Q: The target is a resolvase/invertase-type recombinase catalytic domain-containing protein from Nocardia, possibly a single domain of it.

Target sequence: MSIDAIGYVRSDVSGTHQKADEERLRAHAKCHGYNLKKTIVFGSHTDDPEHRLGVVLDRMDGVEAVIIPTVQHFDGDQVPDAISSRVDVVVVAPPTKLARLAQLARVGR

Starting nanobody: QVQLVESGGGLVQPGGSLRLSCAASGSTISGYLMGWYRQAPGEQRESVASMRVLRPPNYADSVKGRFTISRDNAKNTVALQMNSLKPEDTAVYYCHAERTTLGGKNDYWGQGTQVTVSS

Predicted complex (target, then binder):
């Protein structure tokens, strides 16, 4: 049974790599058995893109996951509770070991 | 919109096992946080187990290692396998489904099934 998912990309985060990021989401979904129903792309002029994602999720039945290229596609570089309370968030390119260590040092834990 | 019906409760001796089942209708459980709660007389309703699809299930400390939640989205069912039952597990068990929207949390409850653990 495949899991219904949507992709979420901020074009202002991906920059010149947007097309590659979208392809990486499609490839990841295929490899892991997700049914990628669509990919939502918001630009820098999009007002409150995380709220807009919430509206999309309200309108789509059965979505289990949101797939993103990196956590930087959310403000604050982390998955908001408002999204993670509703769906599972799948990050295609998790932080590198060095980036992970920097995150831990910043939190002081 | 989601209607939940539990089954599988009953009387069992300490150390025994039961499997509870929850059948959902009116909507798919895909996209829902599914769970089991229990309430003993005079006590508050407490979470026993809950799960989405991609994350490990959550369990109350008192049932870890003894209870297992599972779901079958194709059959629209959720189950709770209860092993090594103790008298303190005696309660009414409720199936629970939750979907959070921008408008808030929508909770759906079954009518409950009695589990009694006694000699």
């Amino acid at each position: 049974m495949s899991i219904d998912a949507i992709g979420y990309v901020r074009s202002d985060v991906s920059g010149t790599h947007q097309k590659a990021d979208e392809e990486r989401l499609r490839a990841h979904a295929k490899c892991h058995g997700y049914n990628l129903k669509k990919t939502i792309v918001f630009g820098s002029h999009t007002d409150d893109p995380e709220h807009r994602l919430g509206v999309v999720l309200d309108r789509m039945d059965g979505v289990e996951a949101v797939i993103i290229p990196t956590v930087q596609h959310f403000d604050g570089d982390q998955v908001p509770d408002a999204i993670s309370s509703r769906v599972d968030v799948v990050v295609v390119a998790p932080p590198t070991k060095l980036a992970r260590l920097a995150q831990l040092a910043r939190v002081g834990r | 919109q989601v209607q939940l019906v539990e089954s599988g409760g009953g009387l069992v001796q300490p150390g025994g096992s039961l499997r509870l089942s929850c059948a959902a209708s009116g909507s798919t459980i895909s996209g829902y946080l599914m769970g089991w709660y229990r309430q003993a007389p005079g006590e508050q309703r407490e979470s026993v187990a809950s799960m989405r699809v991609l994350r490990p299930p959550n369990y109350a400390d008192s049932v870890k290692g003894r209870f297992t939640i599972s779901r079958d989205n194709a059959k629209n069912t959720v189950a709770l396998q209860m092993n090594s039952l103790k008298p303190e597990d005696t309660a009414v068990y409720y199936c629970h489904a939750e979907r959070t929207t921008l408008g808030g949390k929508n909770d759906y409850w079954g009518q409950g099934t009695q589990v009694t653990v006694s000699s």

A: Every structure and change in binding described here is a prediction, not a measurement.

Q: With each chain numbered sequentially, what do G31F in the binder's CDR1 and R52N in CDR2 do together?

A: The variant ranks far lower than the start. Gly31 hydrogen-bonds through its backbone to the target's Glu64, while Arg52 bonds to the backbone of target Arg86 and rests against that residue and Asp88. The variant has no reliable placement, and this pairing cannot apportion the blame.

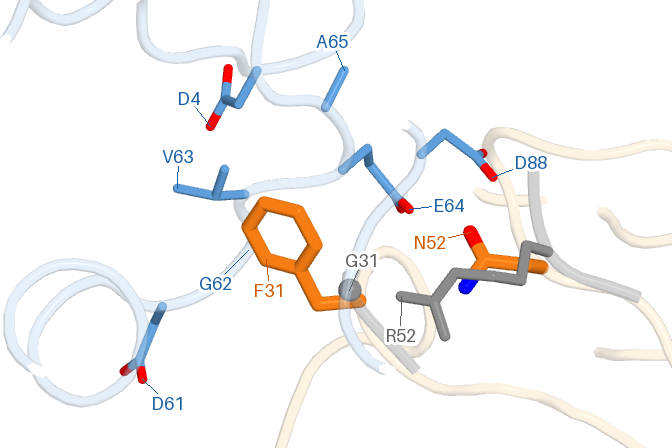
G31F and R52N laid onto the earlier pose near target Gly62, Glu64 and Asp88, with old side chains gray, new ones orange and target residues blue. Each close-up shows one of several predicted models, with close polar atoms joined by dashes; only those that persist from model to model count as bonds in the text.

Q: What about R99I in CDR3?

A: It is a much poorer predicted binder. Arg99 hydrogen-bonds to the backbone of target Leu57 and Asp58 and forms a salt bridge with Asp61. Isoleucine's side chain can do neither, and no convincing complex emerges.

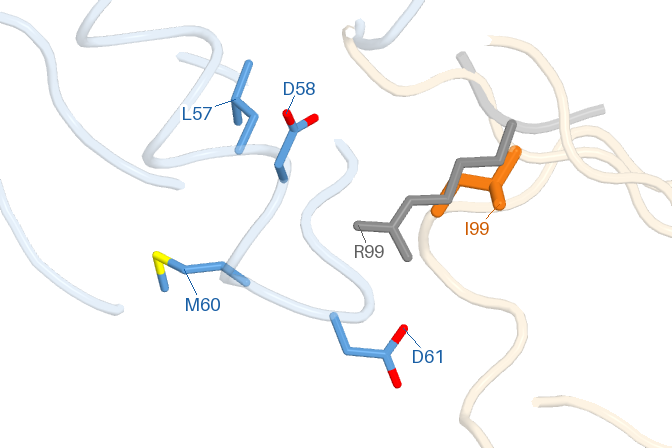
R99I beside target Leu57, Asp58, Met60 and Asp61.

Q: And S30A in CDR1 with L102T in CDR3?

A: The pair outperforms the start in silico and becomes the running best. Ala30 touches target Gly62, as serine does. Thr102 preserves leucine's fit against the target's His51, Gly54, Val55 and Asp58 and its backbone bond to Asp58, adding a side-chain hydrogen bond to that aspartate. The hydroxyl plausibly helps, though neither mutation is isolated.

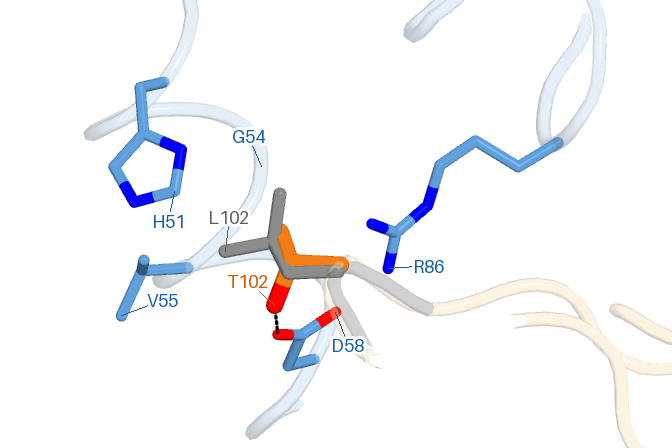
L102T among target His51, Gly54, Val55, Asp58 and Arg86.

Q: How does R52N fare alone on that background?

A: It is computed to be strongly unfavorable. In the running best, Arg52 hydrogen-bonds to the backbone of target Ser85 and Arg86 and leans on Arg86. Asparagine is probably too short to reach, and it leaves the pose uncertain even with Gly31 intact.

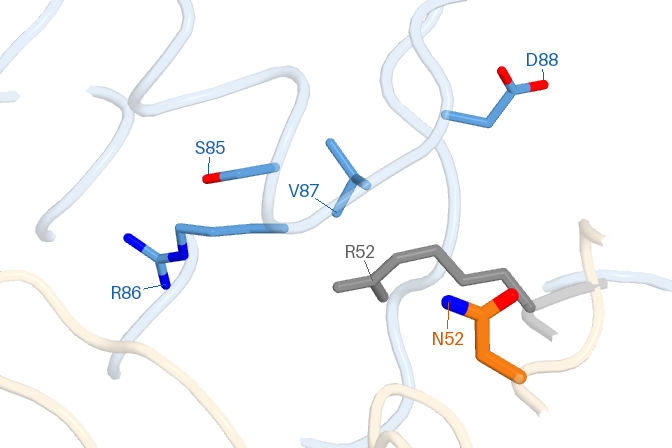
R52N near target Ser85, Arg86, Val87 and Asp88.

Q: What happens with T102I?

A: This variant ranks lower. Isoleucine keeps the backbone bond to target Asp58 but loses threonine's side-chain bond to it, along with the Val55 contact. Both residues branch close to the backbone, so the comparison suggests that the hydroxyl matters.

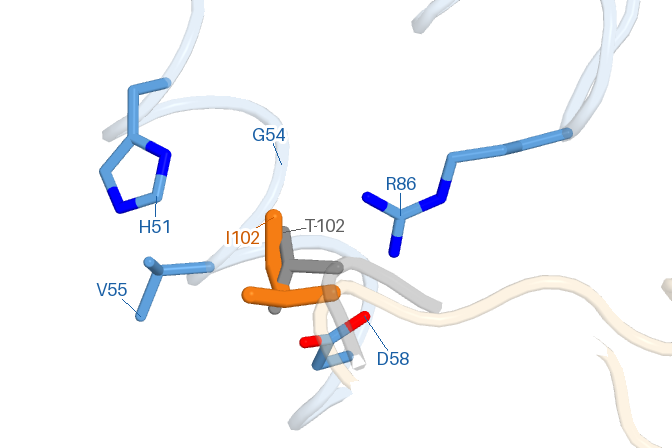
T102I among target His51, Gly54, Val55 and Asp58.

Q: Suppose V53H in CDR2 is combined with T101Q in CDR3.

A: Together they underperform badly in silico. Val53 sits against target Ile3 and Glu64, and Thr101 against Asp58. With both enlarged, the nanobody finds no dependable position. Crowding is possible at either site.

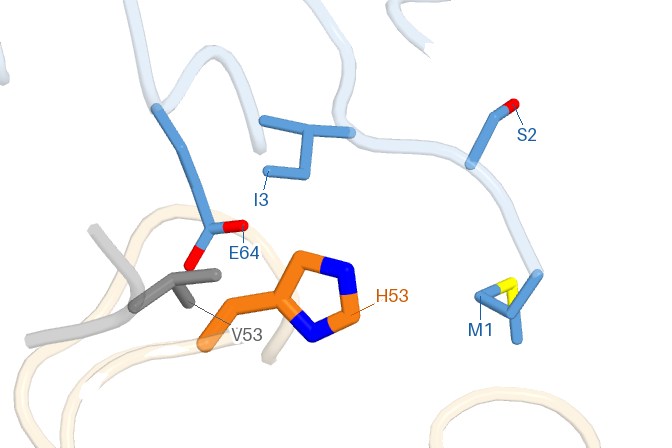
V53H near target Met1, Ser2, Ile3 and Glu64.

Q: What does G31T do?

A: The result is a far poorer predicted binder. Gly31 brings its backbone within bonding distance of target Glu64, whereas the threonine variant cannot be placed with confidence. That approach may need glycine's small size or flexibility, which would fit the earlier phenylalanine variant too.

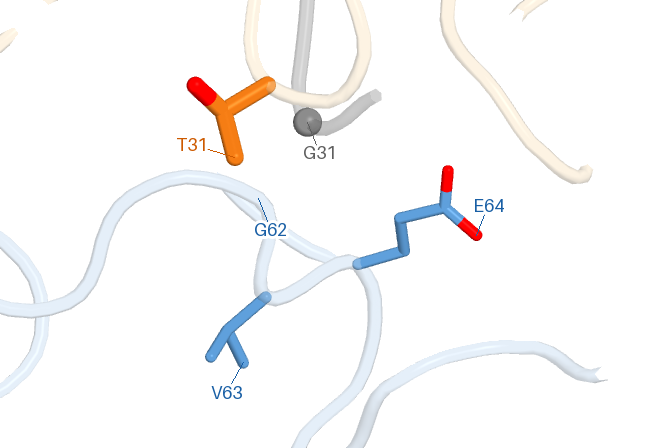
G31T beside target Gly62, Val63 and Glu64.

Q: And R52K?

A: It ranks about level with the running best, which stays unchanged. Lysine retains the bonds to the backbone of target Ser85 and Arg86 but no longer lies against Arg86. Binder Leu54 loses its backbone bond to target Asp88, and binder Arg55 its bond to Val87. In CDR1, Ser27 and Thr28 gain contact with target Asp61, and Ala30 with Glu64. A long, positive donor seems sufficient at 52, with the other shifts perhaps cancelling.

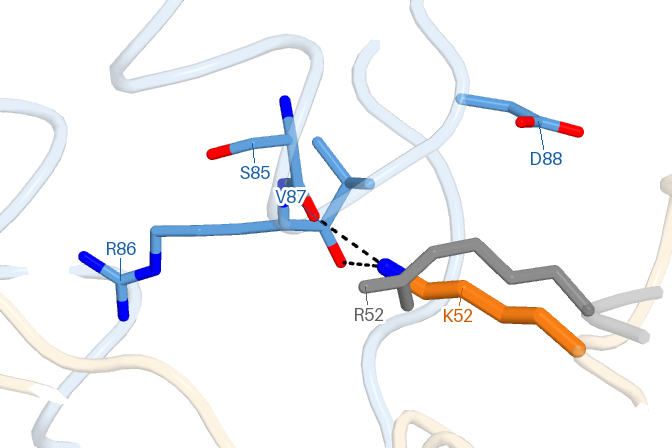
R52K near target Ser85, Arg86, Val87 and Asp88.

Q: How does T102S compare?

A: Serine underperforms threonine in silico. It keeps the backbone and side-chain bonds to target Asp58 but gives up the close fit against His51, Gly54, Val55 and Asp58. Binder Thr101 also loses its Asp58 contact. Taken with T102I, this suggests that the site rewards a hydroxyl and a methyl together.

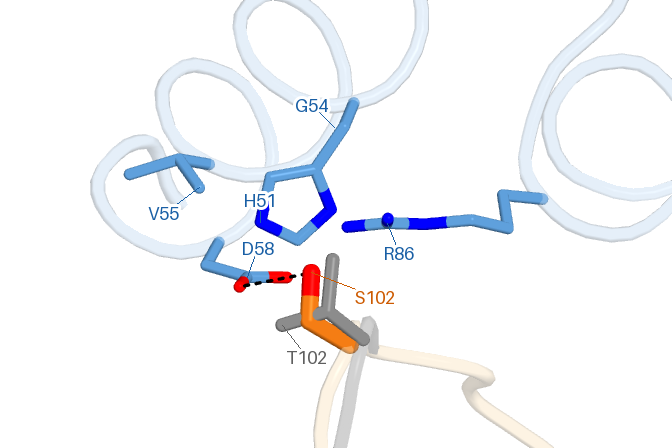
T102S among target His51, Gly54, Val55 and Asp58.

Q: What is the outcome of R52V?

A: The variant ranks far lower. Valine is short and nonpolar, unable to replace arginine's hydrogen bonds to the backbone of target Ser85 and Arg86, and the binding mode becomes uncertain.

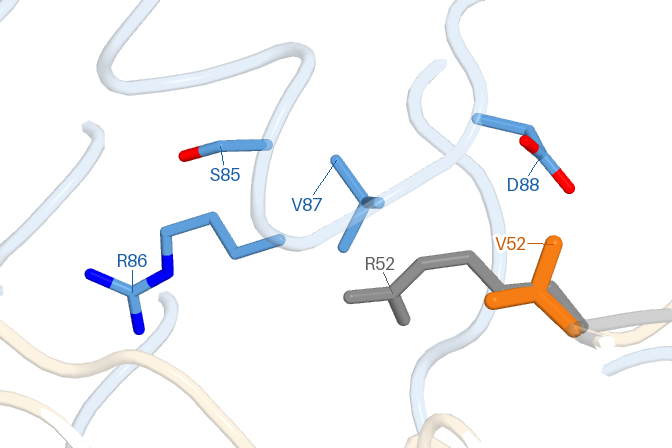
R52V laid onto the earlier pose near target Ser85, Arg86, Val87 and Asp88.

Q: What about R99H?

A: It is computed to be favorable and becomes the running best. Arg99 at this stage bonds to the backbone of target Leu57, Asp58 and Met60, but lies near the target's positively charged Arg86. His99 makes no lasting target contact. Elsewhere, binder Ala30 gains contact with target Glu64 and Val53 a backbone bond to Asp88, while Thr101 eases away from Asp58. Relief of charge repulsion may contribute, but isoleucine also removes the charge and ranks far lower. The contacts do not explain that difference.

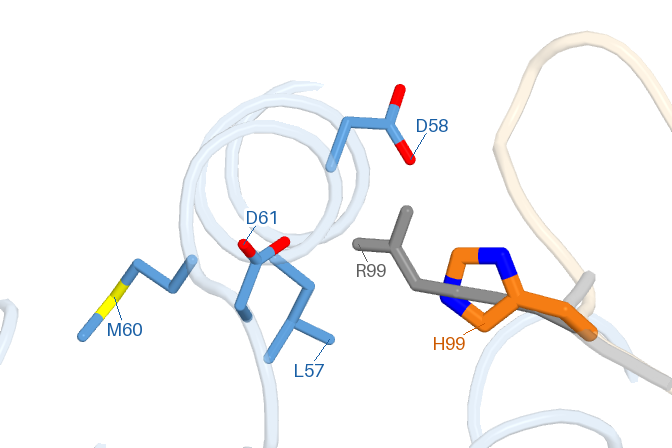
R99H beside target Leu57, Asp58, Met60 and Asp61.

Q: With His99 in place, what does L54K in CDR2 do?

A: It underperforms by a wide margin in silico. The binder's Leu54 nestles against target Ile3, Tyr34 and Asp88, with a backbone bond to Asp88. Lysine yields no trustworthy pose, probably because a charge suits this largely hydrophobic patch poorly, despite the nearby aspartate.

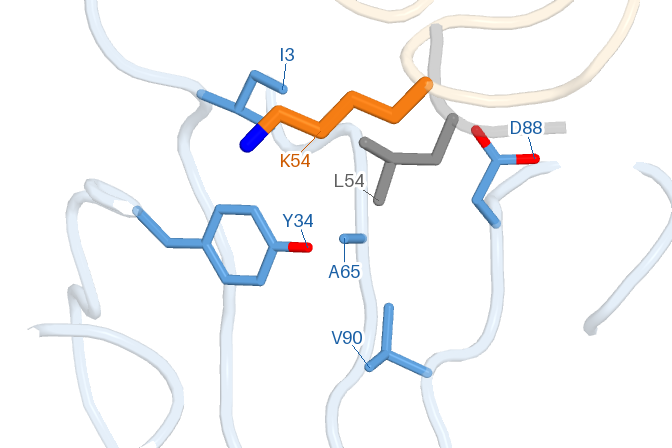
L54K laid onto the earlier pose near target Ile3, Tyr34, Ala65, Asp88 and Val90.

Q: And T100F in CDR3?

A: This is a much poorer predicted binder. Phenylalanine keeps threonine's backbone bond and contact with target Arg86, and also reaches Ser85. However, binder Arg52 loses its contact with target Asp88, and Val53 its backbone bond there. The ring may gain local contact at the cost of unsettling CDR2.

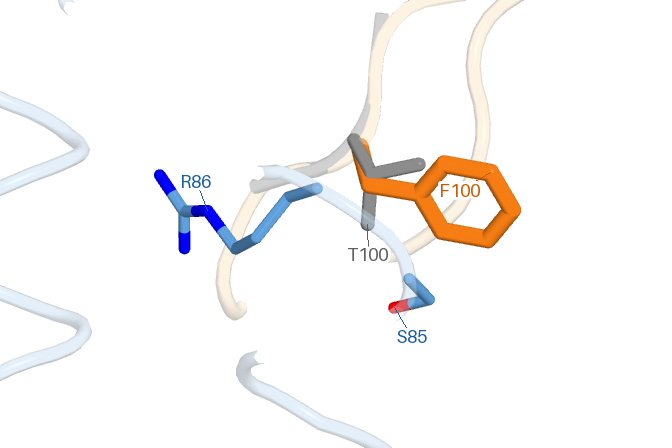
T100F beside target Ser85 and Arg86.

Q: How does R52H fare?

A: Histidine here is computed to be highly unfavorable. Arg52 now stretches along target Arg86, Val87 and Asp88 while bonding to the backbone of Ser85 and Arg86. Histidine is shorter and mostly neutral, and the model settles on no clear pose. As with asparagine, polarity alone seems insufficient.

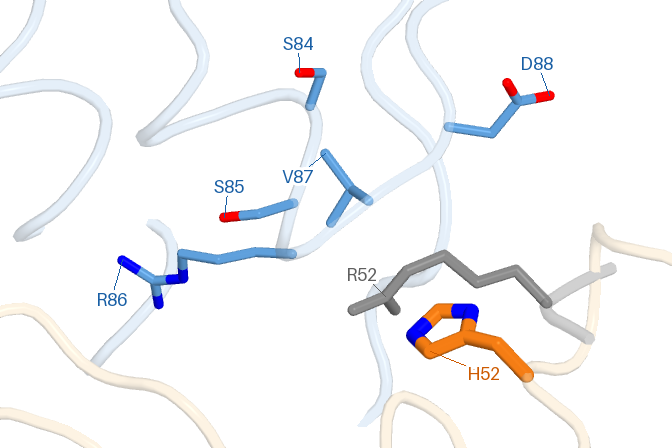
R52H alongside target Ser84 through Asp88.

Q: What does T101V change?

A: The variant ranks far lower. Threonine and valine both only graze target Asp58 and Arg86, so their direct contacts do not explain the drop. Binder Thr102 trades its fit against target His51 and Gly54 for hydrogen bonds to the Gly54 backbone and Arg86, and binder Val53 loses its backbone bond to Asp88. The hydroxyl at 101 may help shape the loop.

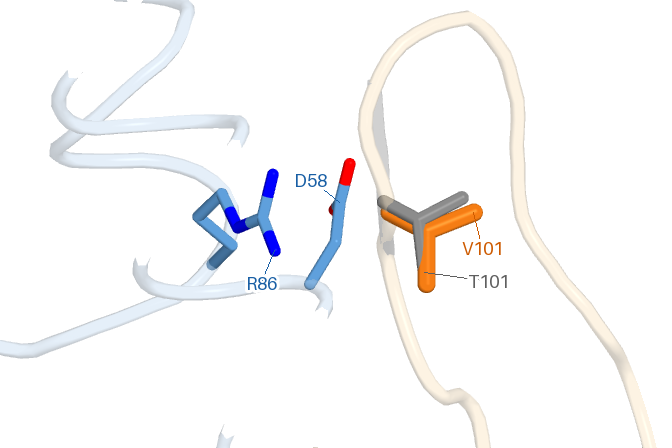
T101V near target Asp58 and Arg86.

Q: What about A30H?

A: It falls well short of the running best in silico. Ala30 lies against target Gly62 and Glu64, and with histidine the complex is no longer well defined. Serine and alanine both fit, so the ring is probably too large.

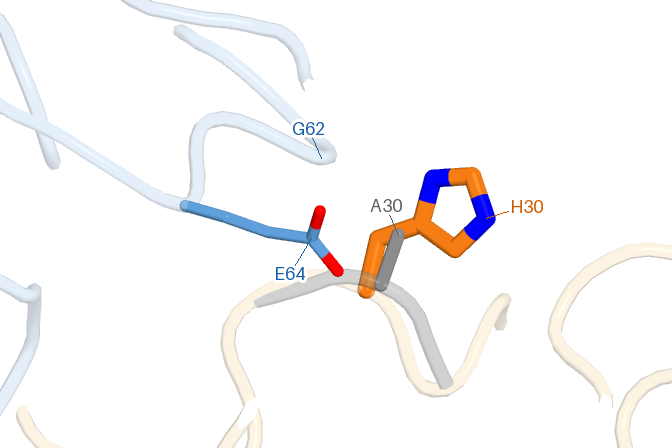
A30H beside target Gly62 and Glu64.

Q: And V53R together with E98S in CDR3?

A: The combination is a far poorer predicted binder. Val53 touches target Ile3 and Glu64 and bonds through its backbone to Asp88, while Glu98 only brushes target Ser85. No credible pose remains. Valine's larger role makes V53R the likelier cause, but the two are not separated.

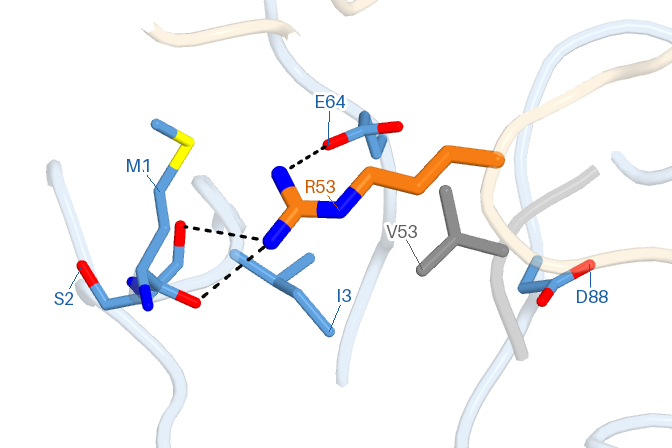
V53R near target Met1, Ser2, Ile3, Glu64 and Asp88.

Q: How does L54I compare?

A: It ranks higher and becomes the running best. Isoleucine keeps leucine's contacts with target Ile3, Tyr34 and Asp88, including the backbone bond, and neighboring binder Arg55 gains its own backbone bond to Asp88. The different branching may seat CDR2 better while preserving the hydrophobic fit.

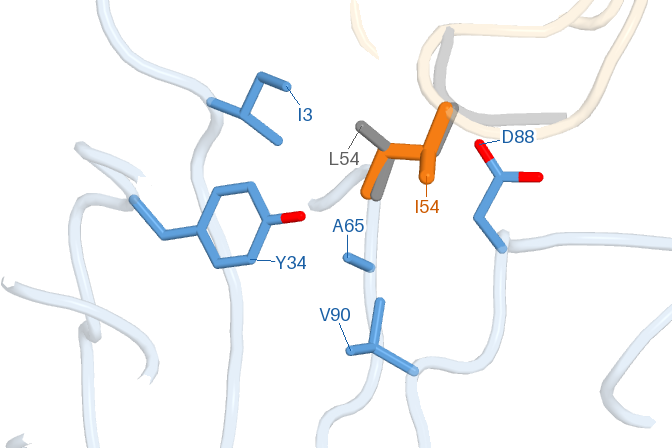
L54I among target Ile3, Tyr34, Ala65, Asp88 and Val90.

Q: Which design is best overall?

A: The one carrying S30A, L54I, R99H and L102T. It is a far better predicted binder than the start, with a confidently modelled interface.

Final sequence: QVQLVESGGGLVQPGGSLRLSCAASGSTIAGYLMGWYRQAPGEQRESVASMRVIRPPNYADSVKGRFTISRDNAKNTVALQMNSLKPEDTAVYYCHAEHTTTGGKNDYWGQGTQVTVSS

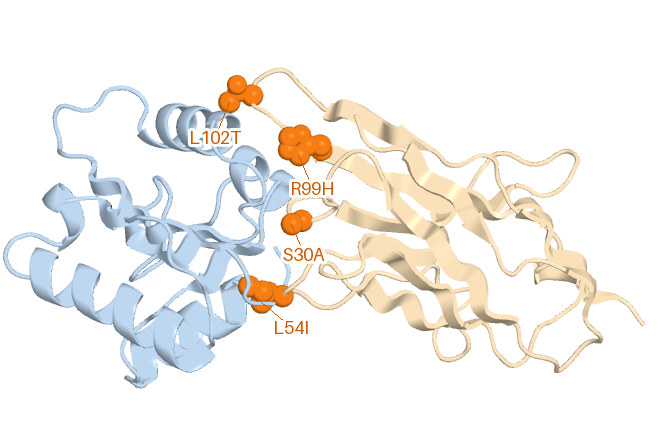
The final complex, with the target pale blue, the binder pale orange and side chains that differ from the start as orange spheres.

Q: What does this target want from a binder?

A: The predictions favor a CDR2 laid along target Ser84 through Asp88. That means a long, positive donor at 52, arginine or lysine, and a hydrophobic residue at 54, preferably isoleucine, against target Ile3 and Tyr34. Binder Val53 and Arg55 add backbone bonds to Asp88, and Arg55 a salt bridge, though neither is varied alone.

Around target Glu64, they favor a small residue at 30 and glycine at 31, accompanied by a salt bridge from framework Arg71 and a hydrogen bond from Asn73. In CDR3, they favor threonine at 102, bonding to target Asp58 while fitting against the helix, threonines at 100 and 101, and histidine at 99.

The predictions disfavor shorter side chains at 52, lysine at 54, bulk at 30, 31 or 100, isoleucine at 99, valine at 101, and losing either the hydroxyl or the methyl at 102.